Changing a minibinder against PTS mannose transporter subunit IIAB

The target was subunit IIAB of a PTS mannose transporter from an Erysipelotrichaceae bacterium, possibly just one domain of it. Its binding site spanned helices, strands and loops, with hydrophobic side chains lying among charged ones.

Target sequence: MLITKESILLQCSITEKEQIIRSMAEHALQINRISEVEPFVQAVLHREAEFSTGVGYGIAIPHGKSHVVKEAFVLFCRVEHVDWTSLDGTDVDMIFMIGVPEVDSSNEHLKILALLSRKLMKDEFRQALRVAGSEDEVMDVLAKWEII

Starting binder, 89 residues: SMSLKELIELLRKVVRRILRKNKEGRKVFEELEELVEEFEETEDEEEKDELIDEIIDKGEELMEYILQSIDLLLLILAIRIRVEKRREQ

Modelled complex:
Amino acid sequence: MLITKESILLQCSITEKEQIIRSMAEHALQINRISEVEPFVQAVLHREAEFSTGVGYGIAIPHGKSHVVKEAFVLFCRVEHVDWTSLDGTDVDMIFMIGVPEVDSSNEHLKILALLSRKLMKDEFRQALRVAGSEDEVMDVLAKWEII
Amino acid sequence: SMSLKELIELLRKVVRRILRKNKEGRKVFEELEELVEEFEETEDEEEKDELIDEIIDKGEELMEYILQSIDLLLLILAIRIRVEKRREQ
Repeated sequence: MLITKESILLQCSITEKEQIIRSMAEHALQINRISEVEPFVQAVLHREAEFSTGVGYGIAIPHGKSHVVKEAFVLFCRVEHVDWTSLDGTDVDMIFMIGVPEVDSSNEHLKILALLSRKLMKDEFRQALRVAGSEDEVMDVLAKWEII
Repeated sequence: SMSLKELIELLRKVVRRILRKNKEGRKVFEELEELVEEFEETEDEEEKDELIDEIIDKGEELMEYILQSIDLLLLILAIRIRVEKRREQ
């Protein structure tokens, strides 16, 4: 499963973009999605430097392709109004981090991102993700909205 | 912060990067760009409507050559959000 309860991070008090990216990468290591933190963090920061992954509605999608990624993965993290230098100039409070291996992998993360992108246009979906009180509740929201 | 025009230019650059090694896809994309230029230069509303139909048809043809990428999906989302916010005005 590309997204499980382990993919969901609801207790993040970090308020700076690069520290959040590092914290999420450390979690990816802890749940065995990557083999090393630093190469993945550098891949994500390198991509972020091209143009911000903050797309609006409080959403950022940091991502990186790296040899340390074992299988493509998605992490969801809630944060408190972080400056992501977003494309529309607004702060971020929801982050979907995507890791991609350098060798050929499935496209399941792209299918999930495409579905997610359509649902994120709905206020009800965004609000449900923001108010969910537990990782189980986030998983229930994702299932109800047919992301998983 | 990027304007909608700048976001569209960034999208064009990402599409060109995806199509770098696909001659047929690049040709389709160039034809689409020519139709968009024609639409921007034309003032007659009936001709604009015809060009919109051609742009949509060419866009559908282009889809056969574009591999989905995280950046393509991300920019489409950013543009959708910007357009939706304009409509709320």

The binder's helix 4 lay across the site, while helix 1 touched target F51. All structures and binding outcomes here were computed, and none was tested experimentally. Each mutant was made from the running best, initially the starting binder. Residues belong to the binder unless marked as the target's.

1. I70Y/L77Y was predicted to bind far less strongly than the running best. On helix 4, I70 had packed against target H63, I98, H109 and L113, and L77 against target V55, S117 and M121. The mutant had no reliable placement, perhaps because the larger rings crowded these surfaces.

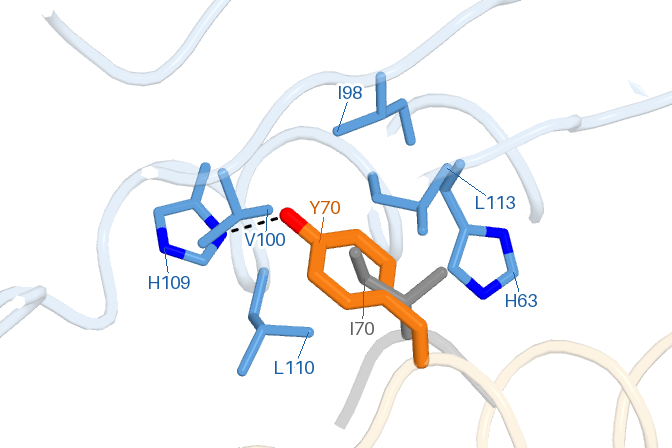
I70Y near target H63, I98, H109 and L113, with the old side chain gray, the new one orange and target residues blue. Throughout, dashed lines are the polar contacts of just the one model drawn; the discussion ignores those that don't recur across predictions.

2. For Q68V/I81K, predicted affinity fell sharply. Loop residue Q68 had only grazed target L110, whereas I81 on helix 4 had rested on target V55, G56, Y57 and M121. No convincing complex formed. A charge on that hydrophobic patch was the likelier cause, though neither change was tested alone.

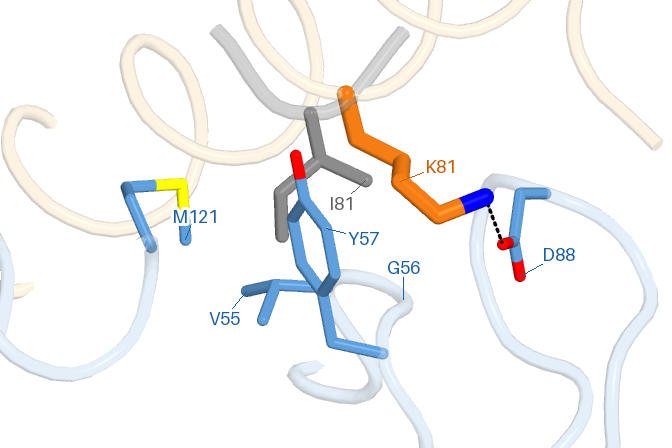
I81K with target V55, G56, Y57 and M121.

3. With L10D/A78R, the model gave much looser binding. On helix 1, D10 gave up leucine's packing against target F51. On helix 4, R78 kept alanine's contact with target V55 and hydrogen-bonded to the target S52 backbone, but M2 and L7 lost hold of target L87. The new charges probably suited this greasy region poorly.

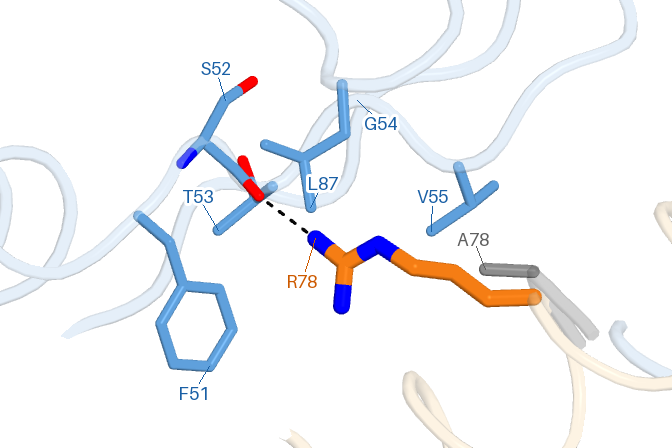
A78R with target F51, S52, V55 and L87.

4. The model said M2G/I70Y greatly weakened the interface. G2, in the N-terminal loop, kept the backbone hydrogen bond to target L87. Y70 retained isoleucine's partners, added target V100 and L110, and hydrogen-bonded to target H109. These contacts did not explain the loss, though both mutants containing Y70 fared badly.

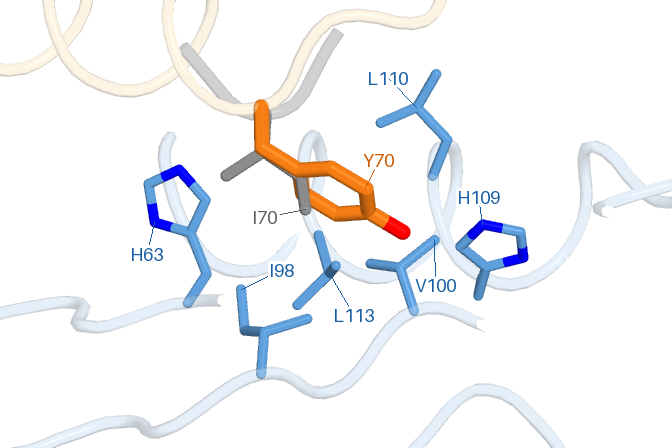
I70Y with target H63, V100, H109 and L110.

5. I70V/L75F was dropped, with worse predicted binding. The shorter V70 no longer reached target H109. F75 packed on target F51 as leucine had, but neighboring D71 lost its packing there. Contacts gained by E60 and L67 apparently did not compensate.

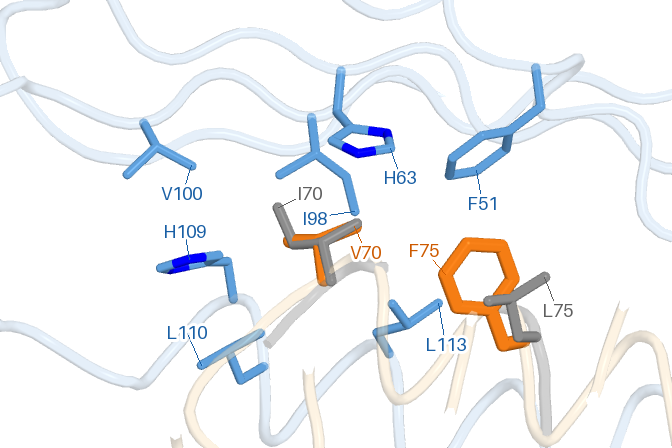
I70V and L75F with target F51, H63, I98 and H109.

6. L74A/L75A was expected to bind far more weakly than the running best. These helix 4 leucines had covered target T53 and V55 (L74) and target F51 (L75). With alanines the binder found no dependable position, suggesting that the pair supplied necessary hydrophobic bulk.

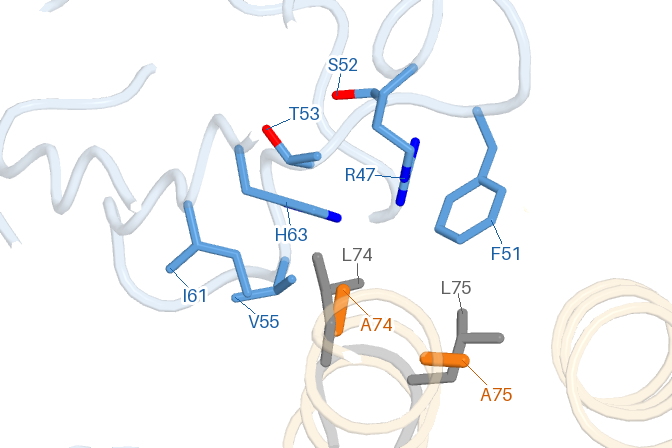
L74A and L75A with target F51, T53 and V55.

7. For L74R/R82M, computed affinity fell. R74 kept leucine's partners, reached target F51, I61 and H63, and hydrogen-bonded to the target F51 backbone. Farther along helix 4, M82 lost arginine's hydrogen bond to the target L87 backbone and its packing on target D88. M2 also lost its bond to target L87. Either burying a charge or releasing that loop could have been responsible.

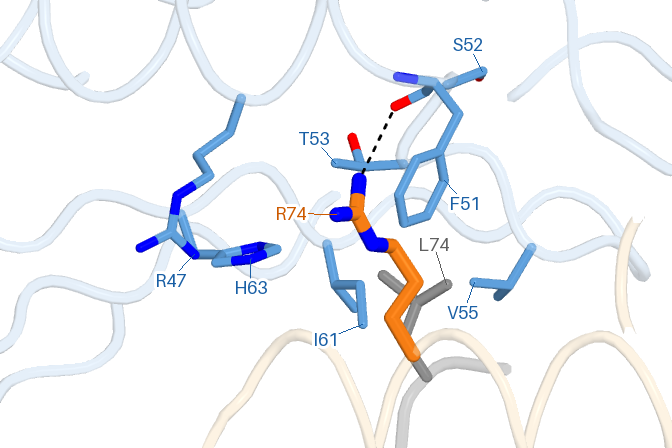
L74R with target F51, T53, V55, I61 and H63.

8. With S1V/L10F, predicted binding held about steady, so the running best stayed. V1 packed on target D88, which the terminal serine had only brushed. F10 replaced leucine against target F51, so this spot seemed to tolerate a larger hydrophobic group.

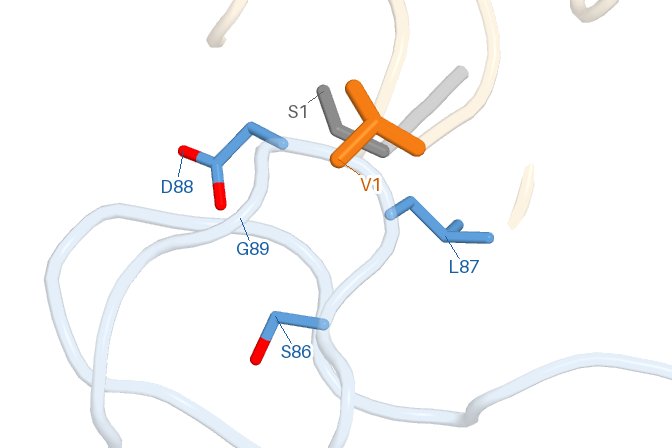
S1V with target S86, L87, D88 and G89.

9. In the model, S1Q/L74R severely weakened the interface, leaving no trustworthy binding arrangement. S1 had scarcely touched the target, while L74 had packed on target T53 and V55. Together with mutant 7, this cast suspicion on arginine at 74, although that earlier mutant had stayed docked.

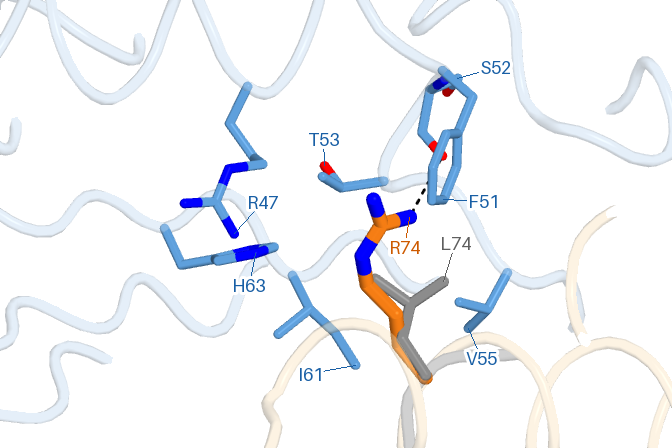
L74R with target T53, V55 and I61.

10. E64D/R80M was a keeper, with better predicted binding, and became the running best. On helix 3, E64 had made no lasting contact, but D64 formed a salt bridge with target R118. On helix 4, M80 kept the packing on target M121 while removing a positive charge near target R118. Both changes plausibly suited that arginine. Helix 3 also gained packing through I56, E60 and M63, while I81 lost touch with target M121.

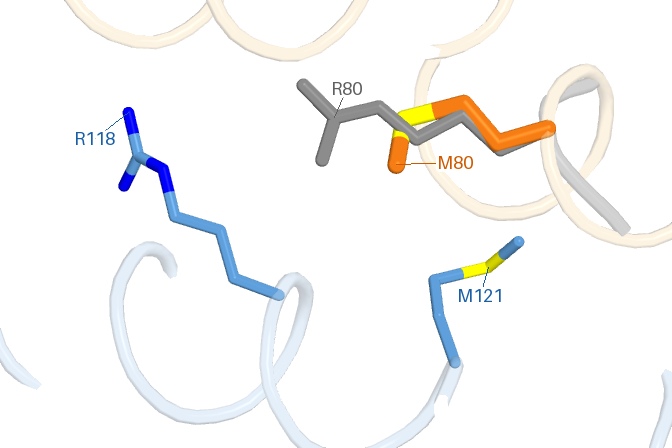
R80M with target R118 and M121.

11. R20P/K85I was predicted to bind more strongly than the running best and replaced it. Loop position 20 made no stable target contact before or after. On helix 4, I85 kept lysine's packing on target Y57 but gave up the salt bridge to target D88, and binder E88 lost a hydrogen bond to target Y57. Isoleucine may have suited the ring better, or proline may have stiffened the loop; the contacts alone did not explain the gain.

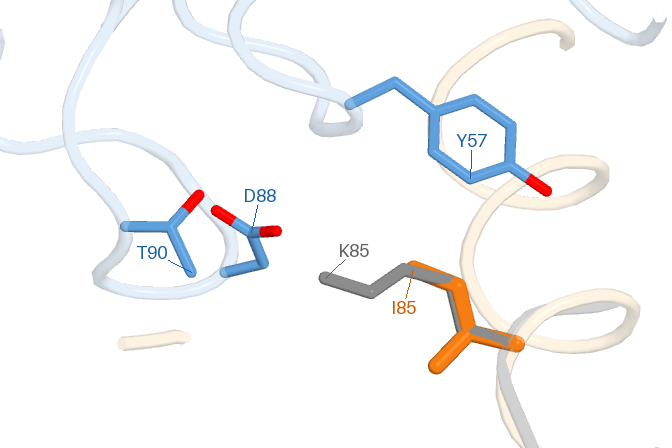
K85I with target Y57 and D88.

12. For V14I/I66V, predicted affinity rose, and both changes were carried forward. V14 on helix 1 had by then lost steady contact with target F51, and the longer isoleucine restored it. Loop position 66 had no persistent contact either way, but nearby L67 gained a backbone hydrogen bond to target N107, M63 reached target R118, and I70 reached target L110. Either change could have helped seat the binder.

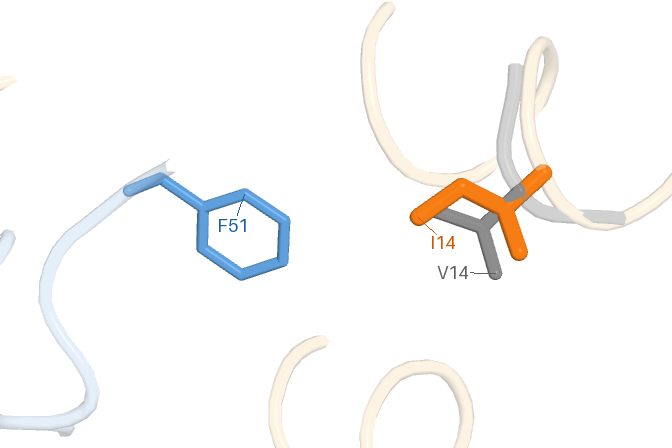
V14I with target F51.

13. With E40D/E84Q, modelled binding stayed about the same, and neither change was kept. Position 40 on helix 2 remained out of contact. On helix 4, Q84 still packed on target M121 and added hydrogen bonds to its backbone and to target Y57. These may have done little more than replace bonds to water.

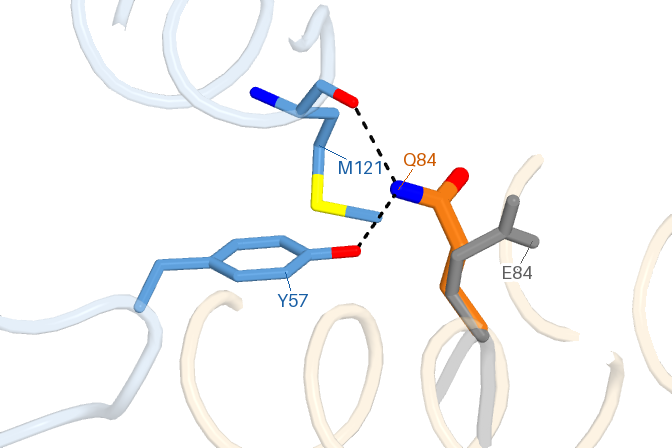
E84Q with target Y57 and M121.

14. The model said D49S/E60D left interface strength essentially intact, so the running best stood. Both positions lay on helix 3, with 49 making no steady contact. D60 kept glutamate's packing and backbone hydrogen bond with target R118 and added a salt bridge, perhaps redundant with that of D64.

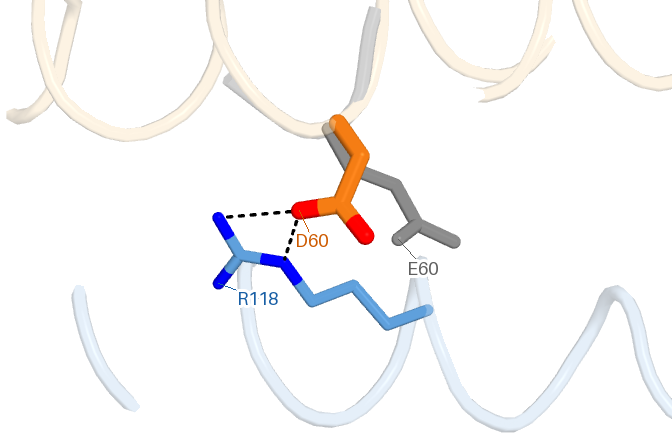
E60D with target R118.

15. E60F/E84H brought no real predicted gain or loss and was not kept. F60 packed on target R118 without the backbone hydrogen bond, while H84 stayed on target M121 and hydrogen-bonded to target Y57. The D64 salt bridge disappeared, as did the contacts of M63 with target R118 and L67 with target N107. None of these seemed indispensable.

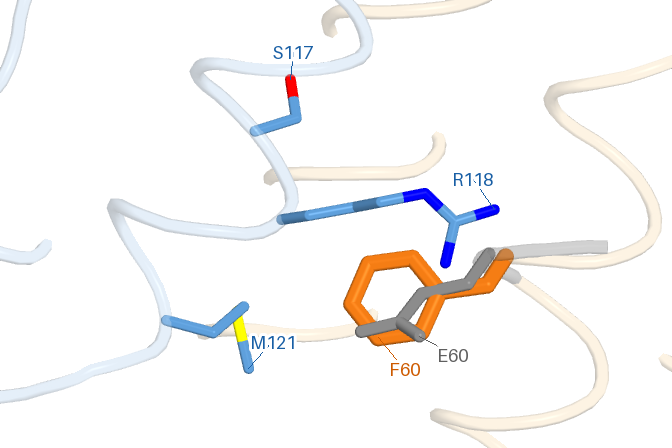
E60F with target S117, R118 and M121.

16. L67S/D71S was predicted to bind far less strongly than the running best and was rejected. Loop residue L67 had packed on target L110 and K111 and hydrogen-bonded to target N107. D71 on helix 4 had made a salt bridge with target R47, a hydrogen bond to target H63 and contact with target F51, despite lying near the like charge of target E50. The serines lost these interactions and the binder shifted, suggesting that one or both original residues anchored it.

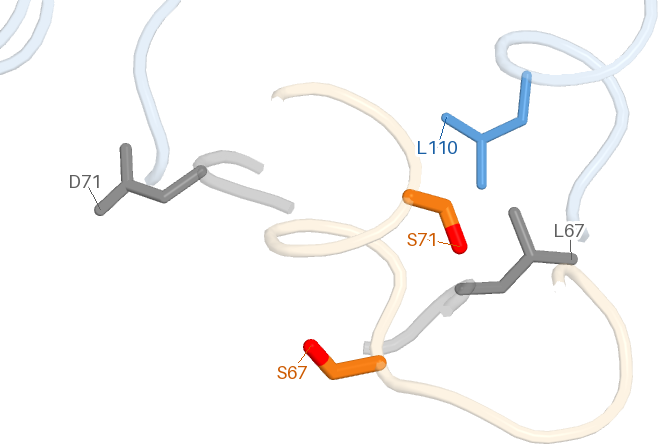
L67S and D71S with target L110, the old binder laid onto the new pose.

The best design overall was mutant 12, carrying V14I/R20P/E64D/I66V/R80M/K85I. It had a confidently modelled interface and far better predicted binding than the start.

Final sequence: SMSLKELIELLRKIVRRILPKNKEGRKVFEELEELVEEFEETEDEEEKDELIDEIIDKGEELMDYVLQSIDLLLLILAIMIRVEIRREQ

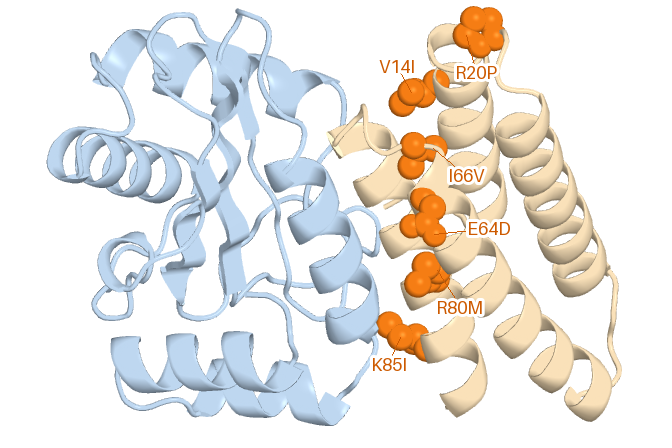
The final complex, with the target pale blue, the binder pale orange and side chains that differ from the start as orange spheres.

Although changes were only tried in pairs, the predictions favored a helix 4 face of medium-sized aliphatic side chains: I70 against target H63, I98, H109 and L113; L74, L77 and I81 around target V55; and L75 on target F51, backed by hydrophobic residues at 10 and 14. They also favored keeping L67 on target L110, D71 between target R47 and H63, and R82 bonded to the target L87 backbone. Near target R118 they preferred an acid at 64 together with an uncharged residue at 80, and isoleucine at 85 suited target Y57. Extra polar contacts from 60 or 84 brought no evident benefit. The changes to avoid were those found in the weaker mutants: charges at 10, 74, 78 or 81, large rings at 70 or 77, and truncation of the 67/71 or 74/75 pairs.